# Nanobody contacts at the active-site face of thioredoxin

The target is a thioredoxin from Actinomycetota: MGRVAWQALAVREVTDASFQREVLEASEPVIVDFWAPWCGPCRAVEPVLAELERVHAGKVAFAKLNIDENIETASRFSVLSIPTTILFEDGRPQETVIGARPRGHYERAWARWLGAET

The starting binder is a nanobody: QVQLQESGGGLVQAGGSLRLSCAAAGRLSSRSYMGWFRQAPGKEREFVGTMNWAGTSTYYADSVKGRFIISRDNAKNTVYLQMNSLKPEDTAVYYCAAFVPDPRYNALWLYWGQGTQVTVSS

A model of the two together, with the target as the first chain:
């Protein structure tokens, strides 16, 4: 198996159209990064989430949502700043992290779902 | 806190031009962004474009590239949207937005104006 699957390390995109099926109806918890391409701090978040996905493989799913093109979902979940990450479980938002944070901050915030000691 | 007030909307014929203004009350830092969104009847609000407050970087939606130009007047704490070659599909309420750094969170907080109507007749 070659390492051509950079998509396996990339955080997938979700949209207003796919959010219900891919996030709210997902069988596993999904962490969604609300971001915009012109937002400087936002660019720091995806590599951290991709690393968390690799380190904690199989515990949660990660996605990103570009608010420029998907303002309906951002409004629905009261995203008032970017970057904001929200963990969804069983169709409901469970934990929100505002801003671009170091990896450890996310690990502490999501410890319950990542299987780490709290 | 930042408060935003748009002005300059109105009725214009297709092919025409219009300039919107958005005055900001409050402090904007060089790392803030200001920009424009719009909402057409029966549709969701959509991105039009942003500019960092330093004036060195702009982003535009594909649908307006080459026709719309964002500029600023730092002394007046004001951002502008010059809309050229207007089309009926540009008809919408145009909202000014400001994205202001929060140093506590390494994040940008979103502030919205109340909107100004632009109507482009065919």
């Amino acid at each position: 198996m070659g390492r051509v699957a950079w998509q396996a390390l990339a955080v997938r995109e979700v949209t207003d159209a796919s959010f219900q099926r891919e996030v709210l109806e997902a069988s596993e918890p999904v962490i969604v990064d609300f971001w915009a391409p012109w937002c400087g701090p936002c660019r720091a978040v995806e590599p951290v989430l991709a690393e968390l996905e690799r380190v904690h493989a199989g515990k949660v799913a990660f996605a990103k949502l570009n608010i420029d093109e998907n303002i309906e979902t951002a409004s629905r979940f009261s995203v008032l700043s970017i970057p904001t990450t929200i963990l969804f479980e069983d169709g409901r938002p469970q934990e929100t992290v505002i801003g671009a944070r170091p990896r450890g901050h996310y690990e502490r915030a999501w410890a319950r779902w990542l299987g780490a000691e709290t | 806190q930042v408060q935003l007030q748009e002005s300059g909307g109105g009725l214009v014929q297709a092919g025409g031009s219009l300039r919107l203004s958005c005055a900001a009350a409050g402090r904007l830092s060089s790392r803030s962004y200001m920009g424009w969104f719009r909402q057409a009847p029966g549709k969701e609000r959509e991105f039009v474009g942003t500019m960092n407050w330093a004036g060195t970087s702009t982003y535009y939606a594909d649908s307006v590239k080459g026709r719309f130009i964002i500029s600023r007047d730092n002394a007046k704490n004001t951002v502008y949207l010059q809309m050229n070659s207007l089309k009926p599909e540009d008809t919408a309420v145009y909202y000014c937005a400001a994205f202001v750094p929060d140093p506590r969170y390494n994040a940008l907080w979103l502030y919205w104006g109340q909107g100004t109507q632009v109507t482009v007749s065919s």

The site centres on the target's Trp38 and Cys39, with neighbouring loops around Asp68, Leu80 to Ile82, and Ala100. The binder surrounds Trp38 with side chains from CDR1, CDR2, CDR3 and the framework, while CDR3 forms backbone hydrogen bonds along the adjacent loops. Numbering is sequential along each chain rather than by an antibody scheme.

Every structure and outcome here comes from computation, not experiment. Each step edits the best design so far, called the parent, and is compared with it.

## The Trp38 surface and CDR3 backbone

The first step changes Phe99 to Thr and Asn106 to Leu. Phe99 rests on the target's Trp38, while Asn106 touches its Pro41 and shares a backbone hydrogen bond with its Ala100. When these edits are introduced, predicted binding declines sharply. No reliable pose emerges. Lost aromatic surface or a disturbed loop could be responsible, but the edits cannot be separated.

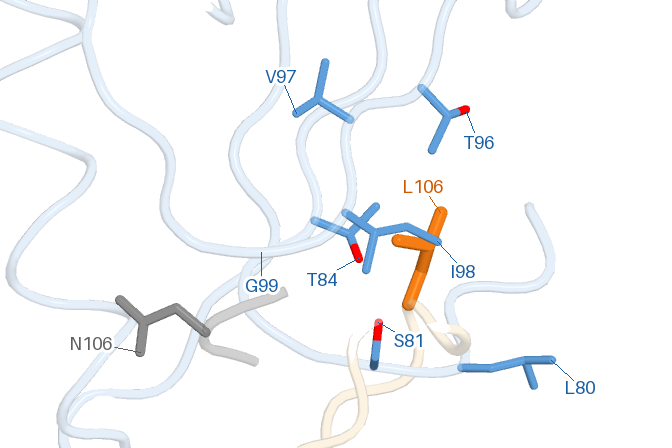
Asn106 to Leu, laid onto the parent's pose near target Ile98 and Gly99, with the old side chain gray, the new orange and target residues blue. Throughout, dashed lines are the polar contacts of just the one model drawn; a bond that most other predictions lack is treated as absent in the text.

Binder Tyr59 lies against the target's Pro37 and Trp38. If Tyr59 to Phe is introduced, the computed verdict is essentially no change, and the parent stays. Phe keeps both contacts, suggesting that the hydroxyl contributes little.

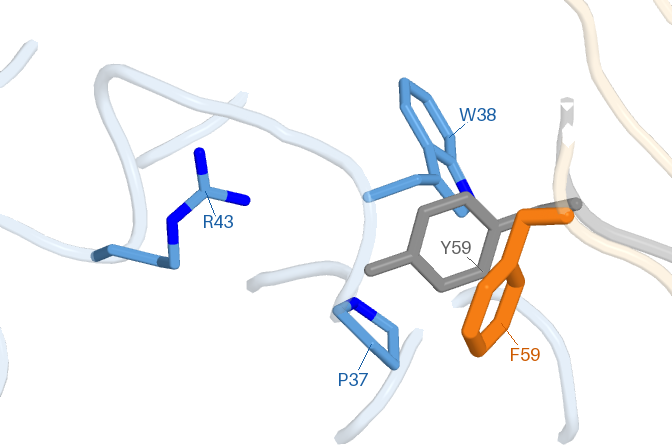
Tyr59 to Phe, with target Pro37, Trp38 and Arg43.

Here Tyr33 to Met is examined with Leu108 to Pro. Tyr33 contacts the target's Trp38 and hydrogen-bonds to its backbone; Leu108 touches the target's Cys39 and pairs with the backbone of Ile82. Predicted binding is greatly diminished, and the complex cannot be placed with confidence. Met lacks the ring and hydroxyl, and proline has no amide hydrogen to donate, so either may be at fault.

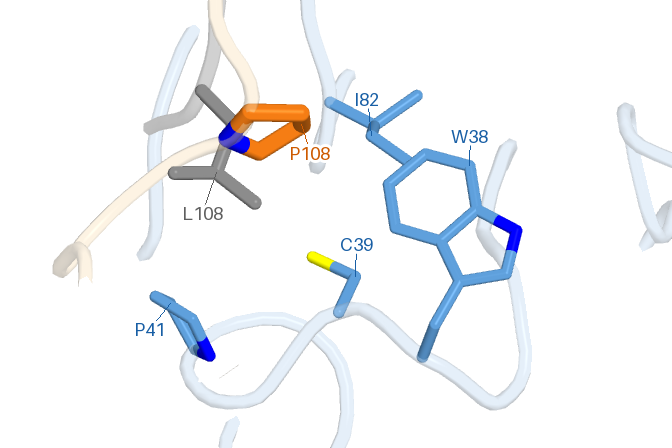
Leu108 to Pro, with target Trp38, Cys39, Pro41 and Ile82.

Tyr59 to Leu and Leu108 to Ile alter the side chains facing the target's Trp38 and Cys39, respectively. Their predicted effect is strongly unfavorable, again without a dependable pose. The loss of a ring and a branch closer to the backbone are both plausible causes.

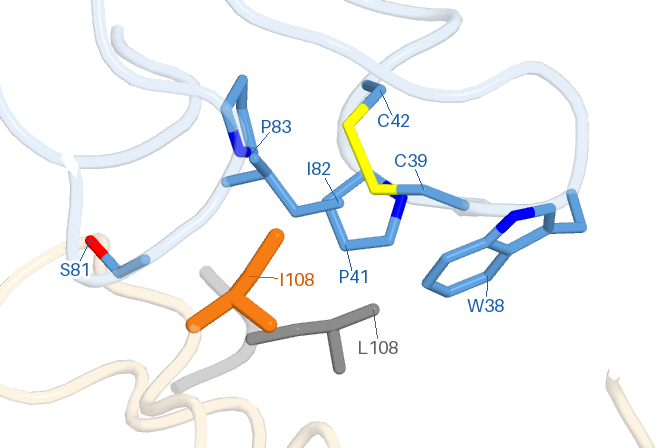
Leu108 to Ile, laid onto the parent's pose beside target Cys39, Pro41 and Ile82.

Tyr33 to Trp enlarges a partner of the target's Trp38, and Leu110 to Pro replaces a residue that touches target Leu80 and Ser81 and hydrogen-bonds to the Leu80 backbone. The pair is expected to make the binder far inferior to the parent. The pose is unresolved; the larger ring may crowd the site, or proline may disrupt the backbone pairing.

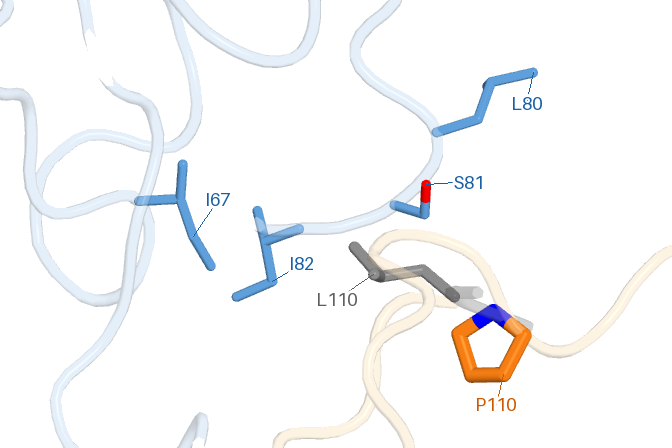
Leu110 to Pro, with target Ile67, Leu80, Ser81 and Ile82.

## CDR2 and the rim of the site

The next step combines Thr50 to Ile with Trp109 to Asp. Thr50 meets the target's Trp38, and Trp109 covers its Leu80, Ser81 and Ile98. The variant is predicted to associate more readily and becomes the parent. Ile50 remains on Trp38, Asp109 hydrogen-bonds to Ser81, and binder Phe99 now reaches target Ile67 and Ile82. Binder Tyr105 loses a backbone bond to target Ala100, and Leu110 loses its packing. A more hydrophobic enclosure of Trp38 may outweigh these losses, though neither edit is isolated.

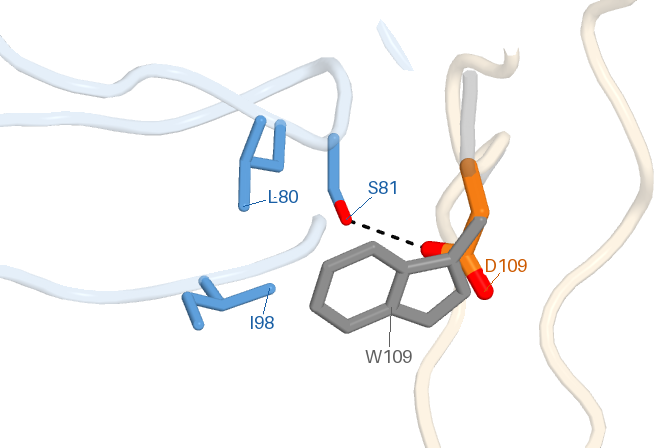
Trp109 to Asp, with target Leu80, Ser81 and Ile98.

Ala54 to Ser affects a residue with no consistent target contact, while Tyr59 to Trp affects one resting on the target's Trp38. With both introduced, predicted binding improves, and both are carried forward. Ser54 still has no stable partner, and Trp59 lies against Trp38. The broader indole ring is the likelier contributor, although this step cannot establish that.

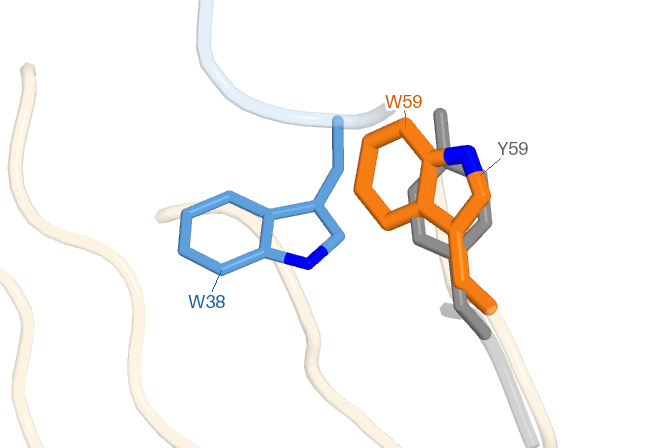
Tyr59 to Trp, with target Trp38.

## The aromatic side chains

Tyr33 hydrogen-bonds to the backbone of the target's Trp38, and Tyr105 lies across its Ile98 and Arg101. If Tyr33 to Phe and Tyr105 to Trp are introduced, the computed verdict is impairment. Phe33 keeps the packing but loses the hydrogen bond. Trp105 retains Ile98, leaves Arg101 and gains a backbone bond to target Ala100. Either loss might explain the result, and new contacts elsewhere apparently do not compensate.

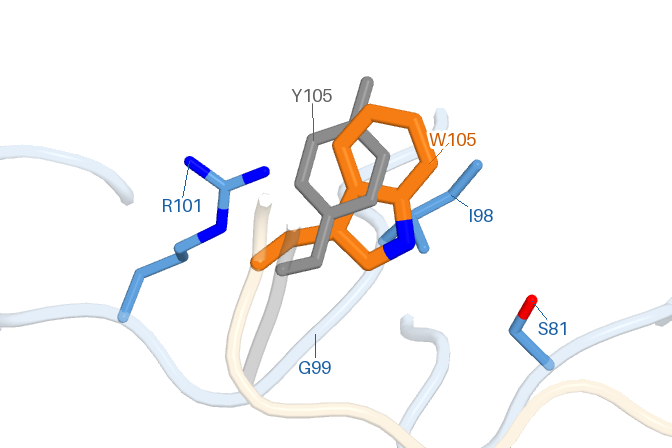
Tyr105 to Trp, with target Ser81, Ile98, Gly99 and Arg101.

Here Trp59 to Val and Leu110 to Val are examined, replacing a partner of the target's Trp38 and a residue bonded to its Leu80 backbone. Predicted binding is severely diminished, with no trustworthy pose. Both side chains become shorter and may no longer reach the target, but their shares are unknown.

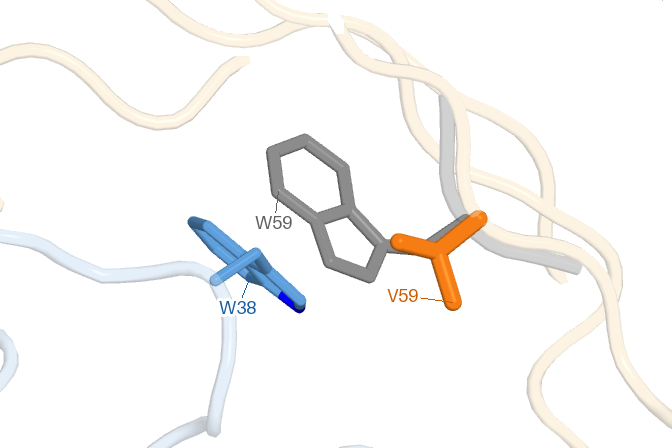
Trp59 to Val, laid onto the parent's pose beside target Trp38.

Phe99 to Tyr adds a hydroxyl to the ring nestled among the target's Trp38, Ile67 and Ile82. The predicted effect is unfavorable. Tyr keeps the same neighbours, so the cost may lie in placing a polar group in hydrophobic surroundings. Binder Glu44 also approaches the similarly charged target Glu72.

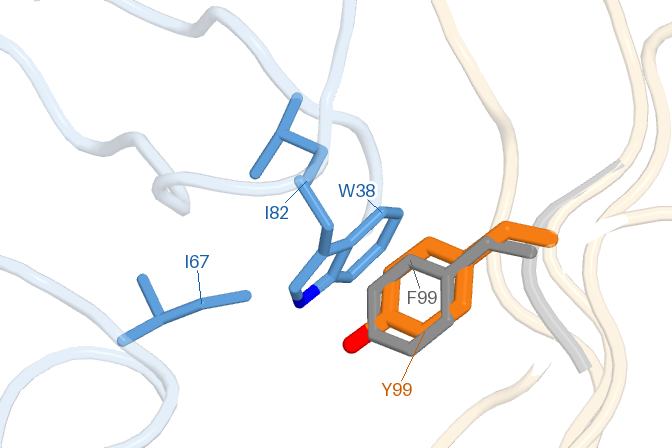
Phe99 to Tyr, with target Trp38, Ile67 and Ile82.

Tyr33 to Val removes both the ring and the hydroxyl that engage the target's Trp38. This presumably makes the binder far inferior to the parent in modelled binding. Val33 makes no lasting contact and the pose shifts, separating binder Trp59 from target Trp38 and binder Phe99 from target Ile67. Tyr33 therefore appears to help orient the whole interface.

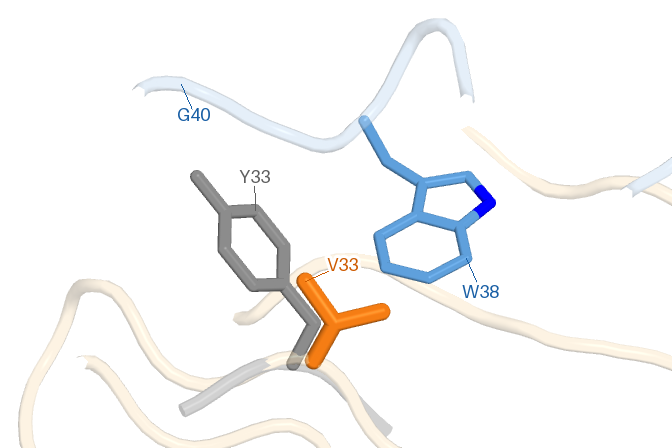
Tyr33 to Val, with target Trp38 and Gly40.

Ile50 to Thr and Trp59 to Tyr restore two starting residues at positions touching the target's Trp38. The variant is predicted to associate much less readily. Both still touch Trp38, and binder Leu110 regains its packing, but Phe99 loses target Ile67 and Ile82. Since Ser54 and Asp109 remain, those edits seem insufficient to sustain the earlier gains.

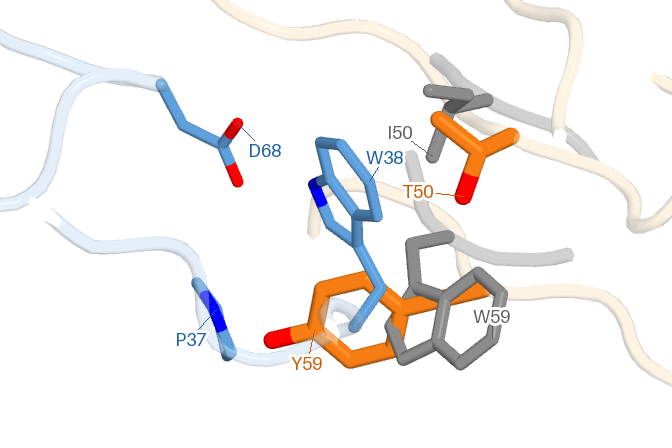
Trp59 to Tyr and Ile50 to Thr, with target Pro37, Trp38 and Asp68.

## CDR3 along Val79 to Ile82

In the parent, Leu110 engages the target only through its backbone bond to Leu80. When Leu110 to Met is introduced, predicted binding improves, giving a new parent. Met keeps that bond and packs against target Val79 and Leu80, probably because its longer, flexible chain reaches them more easily. The gain comes despite binder Glu44 nearing target Glu72.

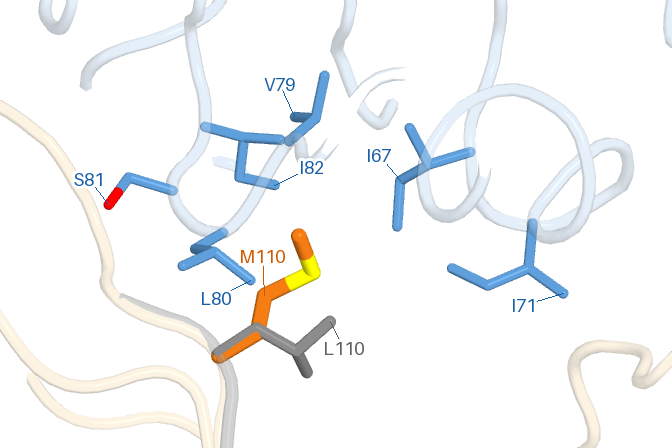
Leu110 to Met, with target Ile71, Val79, Leu80 and Ile82.

Leu108 touches the target's Cys39 and Pro41 and pairs with its Ile82 backbone. If Leu108 to Ile is introduced alone, the computed verdict is severe impairment. Ile keeps these contacts and adds target Trp38, yet binder Phe99 loses target Ile67 and Ile82. Branching next to the backbone may upset the neighbouring packing, which would also fit the earlier double edit containing Ile108.

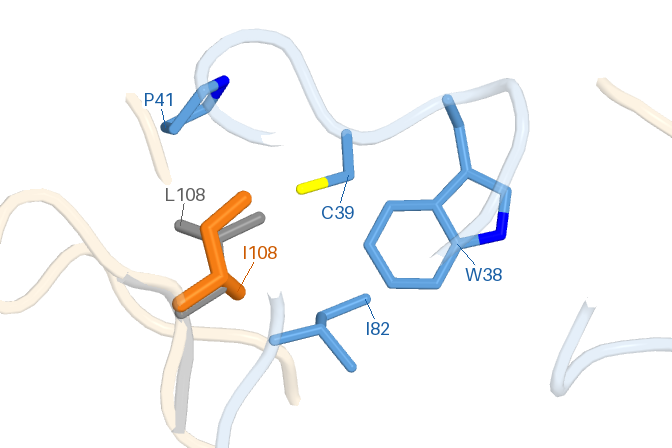
Leu108 to Ile, with target Trp38, Cys39, Pro41 and Ile82.

Here Asp109 to Tyr is examined, replacing the side chain hydrogen-bonded to the target's Ser81. Predicted binding is largely unaffected, and Asp is retained. Tyr gives up the bond and leans on target Leu80 instead, so this position seems to accept either kind of contact.

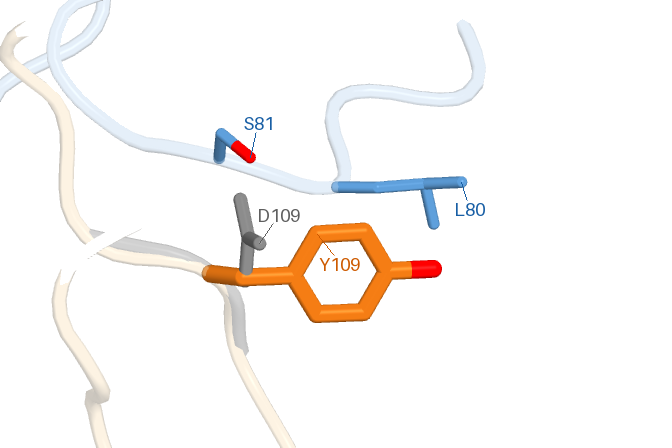
Asp109 to Tyr, with target Leu80 and Ser81.

Ala107 to Trp enlarges a residue that only grazes the target's Pro41, Ser81 to Pro83, Ile98 and Gly99. The predicted effect is unfavorable. Trp presses against Ser81, Ile98 and Gly99, while binder Tyr105 moves from target Ile98 and Arg101 to Pro41. The added bulk seems to displace an existing contact.

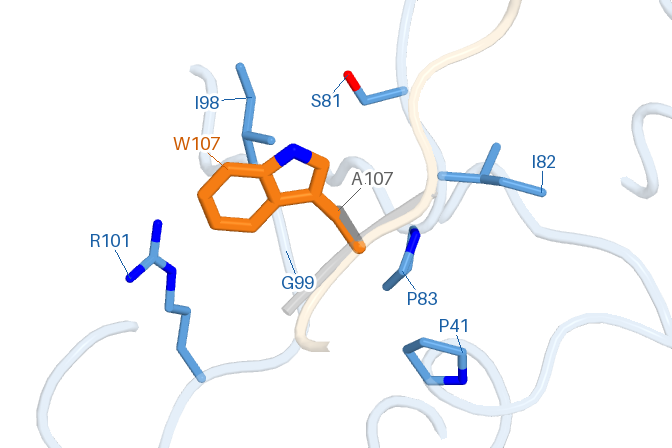
Ala107 to Trp, with target Pro41, Ser81, Ile98, Gly99 and Arg101.

## The CDR2 contact with Trp38

Trp59 to Tyr, now made alone, shrinks the ring lying against the target's Trp38. The binder is expected to be far inferior to the parent, and no convincing pose is found. This supports crediting Trp59 with the earlier gain. Earlier designs did dock with Tyr59, however, so the size of the loss probably depends on the other edits present.

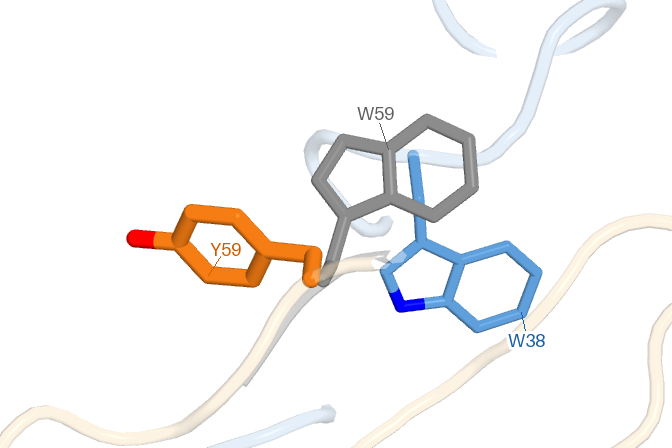
Trp59 to Tyr, laid onto the parent's pose beside target Trp38.

Trp59 to Asp and Asp109 to Gly replace the partners of the target's Trp38 and Ser81. The variant is predicted to associate far less readily. Asp59 only brushes Trp38, and Gly109 hardly reaches target Leu80 or Ser81. A small charged group is a poor substitute for an indole, though glycine may also loosen CDR3.

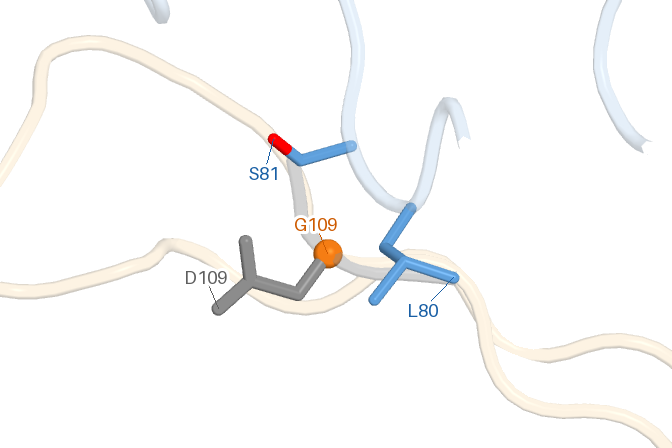
Asp109 to Gly, with target Leu80 and Ser81.

## The resulting interface

The best design carries Thr50 to Ile, Ala54 to Ser, Tyr59 to Trp, Trp109 to Asp and Leu110 to Met. It is predicted to bind far better than the start, with a confidently modelled interface.

Its sequence is: QVQLQESGGGLVQAGGSLRLSCAAAGRLSSRSYMGWFRQAPGKEREFVGIMNWSGTSTWYADSVKGRFIISRDNAKNTVYLQMNSLKPEDTAVYYCAAFVPDPRYNALDMYWGQGTQVTVSS

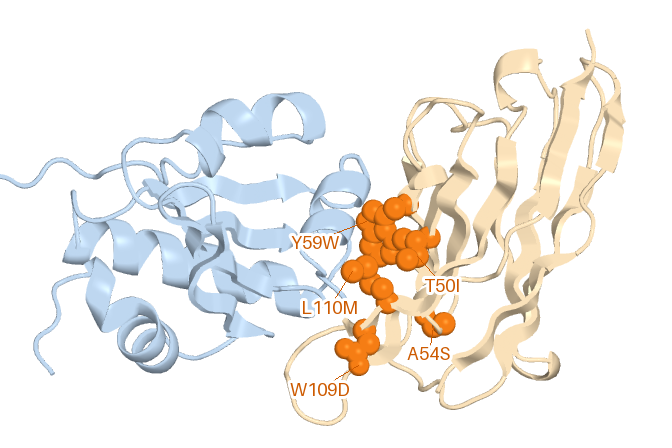
The whole final complex, with the target pale blue, the binder pale orange and side chains that differ from the start as orange spheres.

The predictions favor, above all, an aromatic and hydrophobic enclosure for the target's Trp38, supplied by binder Tyr33, Phe47, Ile50, Trp59 and Phe99. Position 59 does best with Trp, and position 99 with a nonpolar ring that also reaches target Ile67 and Ile82. Tyr remains the choice at 33, although its hydrogen bond is absent from the final model. The benefit of Ile50 is never isolated.

In CDR3, the favored designs keep backbone bonds from binder residues 106, 108 and 110 to target Ala100, Ile82 and Leu80. They have Tyr105 across target Ile98 and Arg101, a small residue at 107, Leu at 108 and a long, flexible hydrophobic chain at 110. Position 109 accepts Asp or Tyr.

The predictions disfavor smaller side chains at 33 or 59, a hydroxyl at 99, bulk at 107 and Ile at 108. Proline at 108 or 110 is also suspect, though it appears only alongside other edits.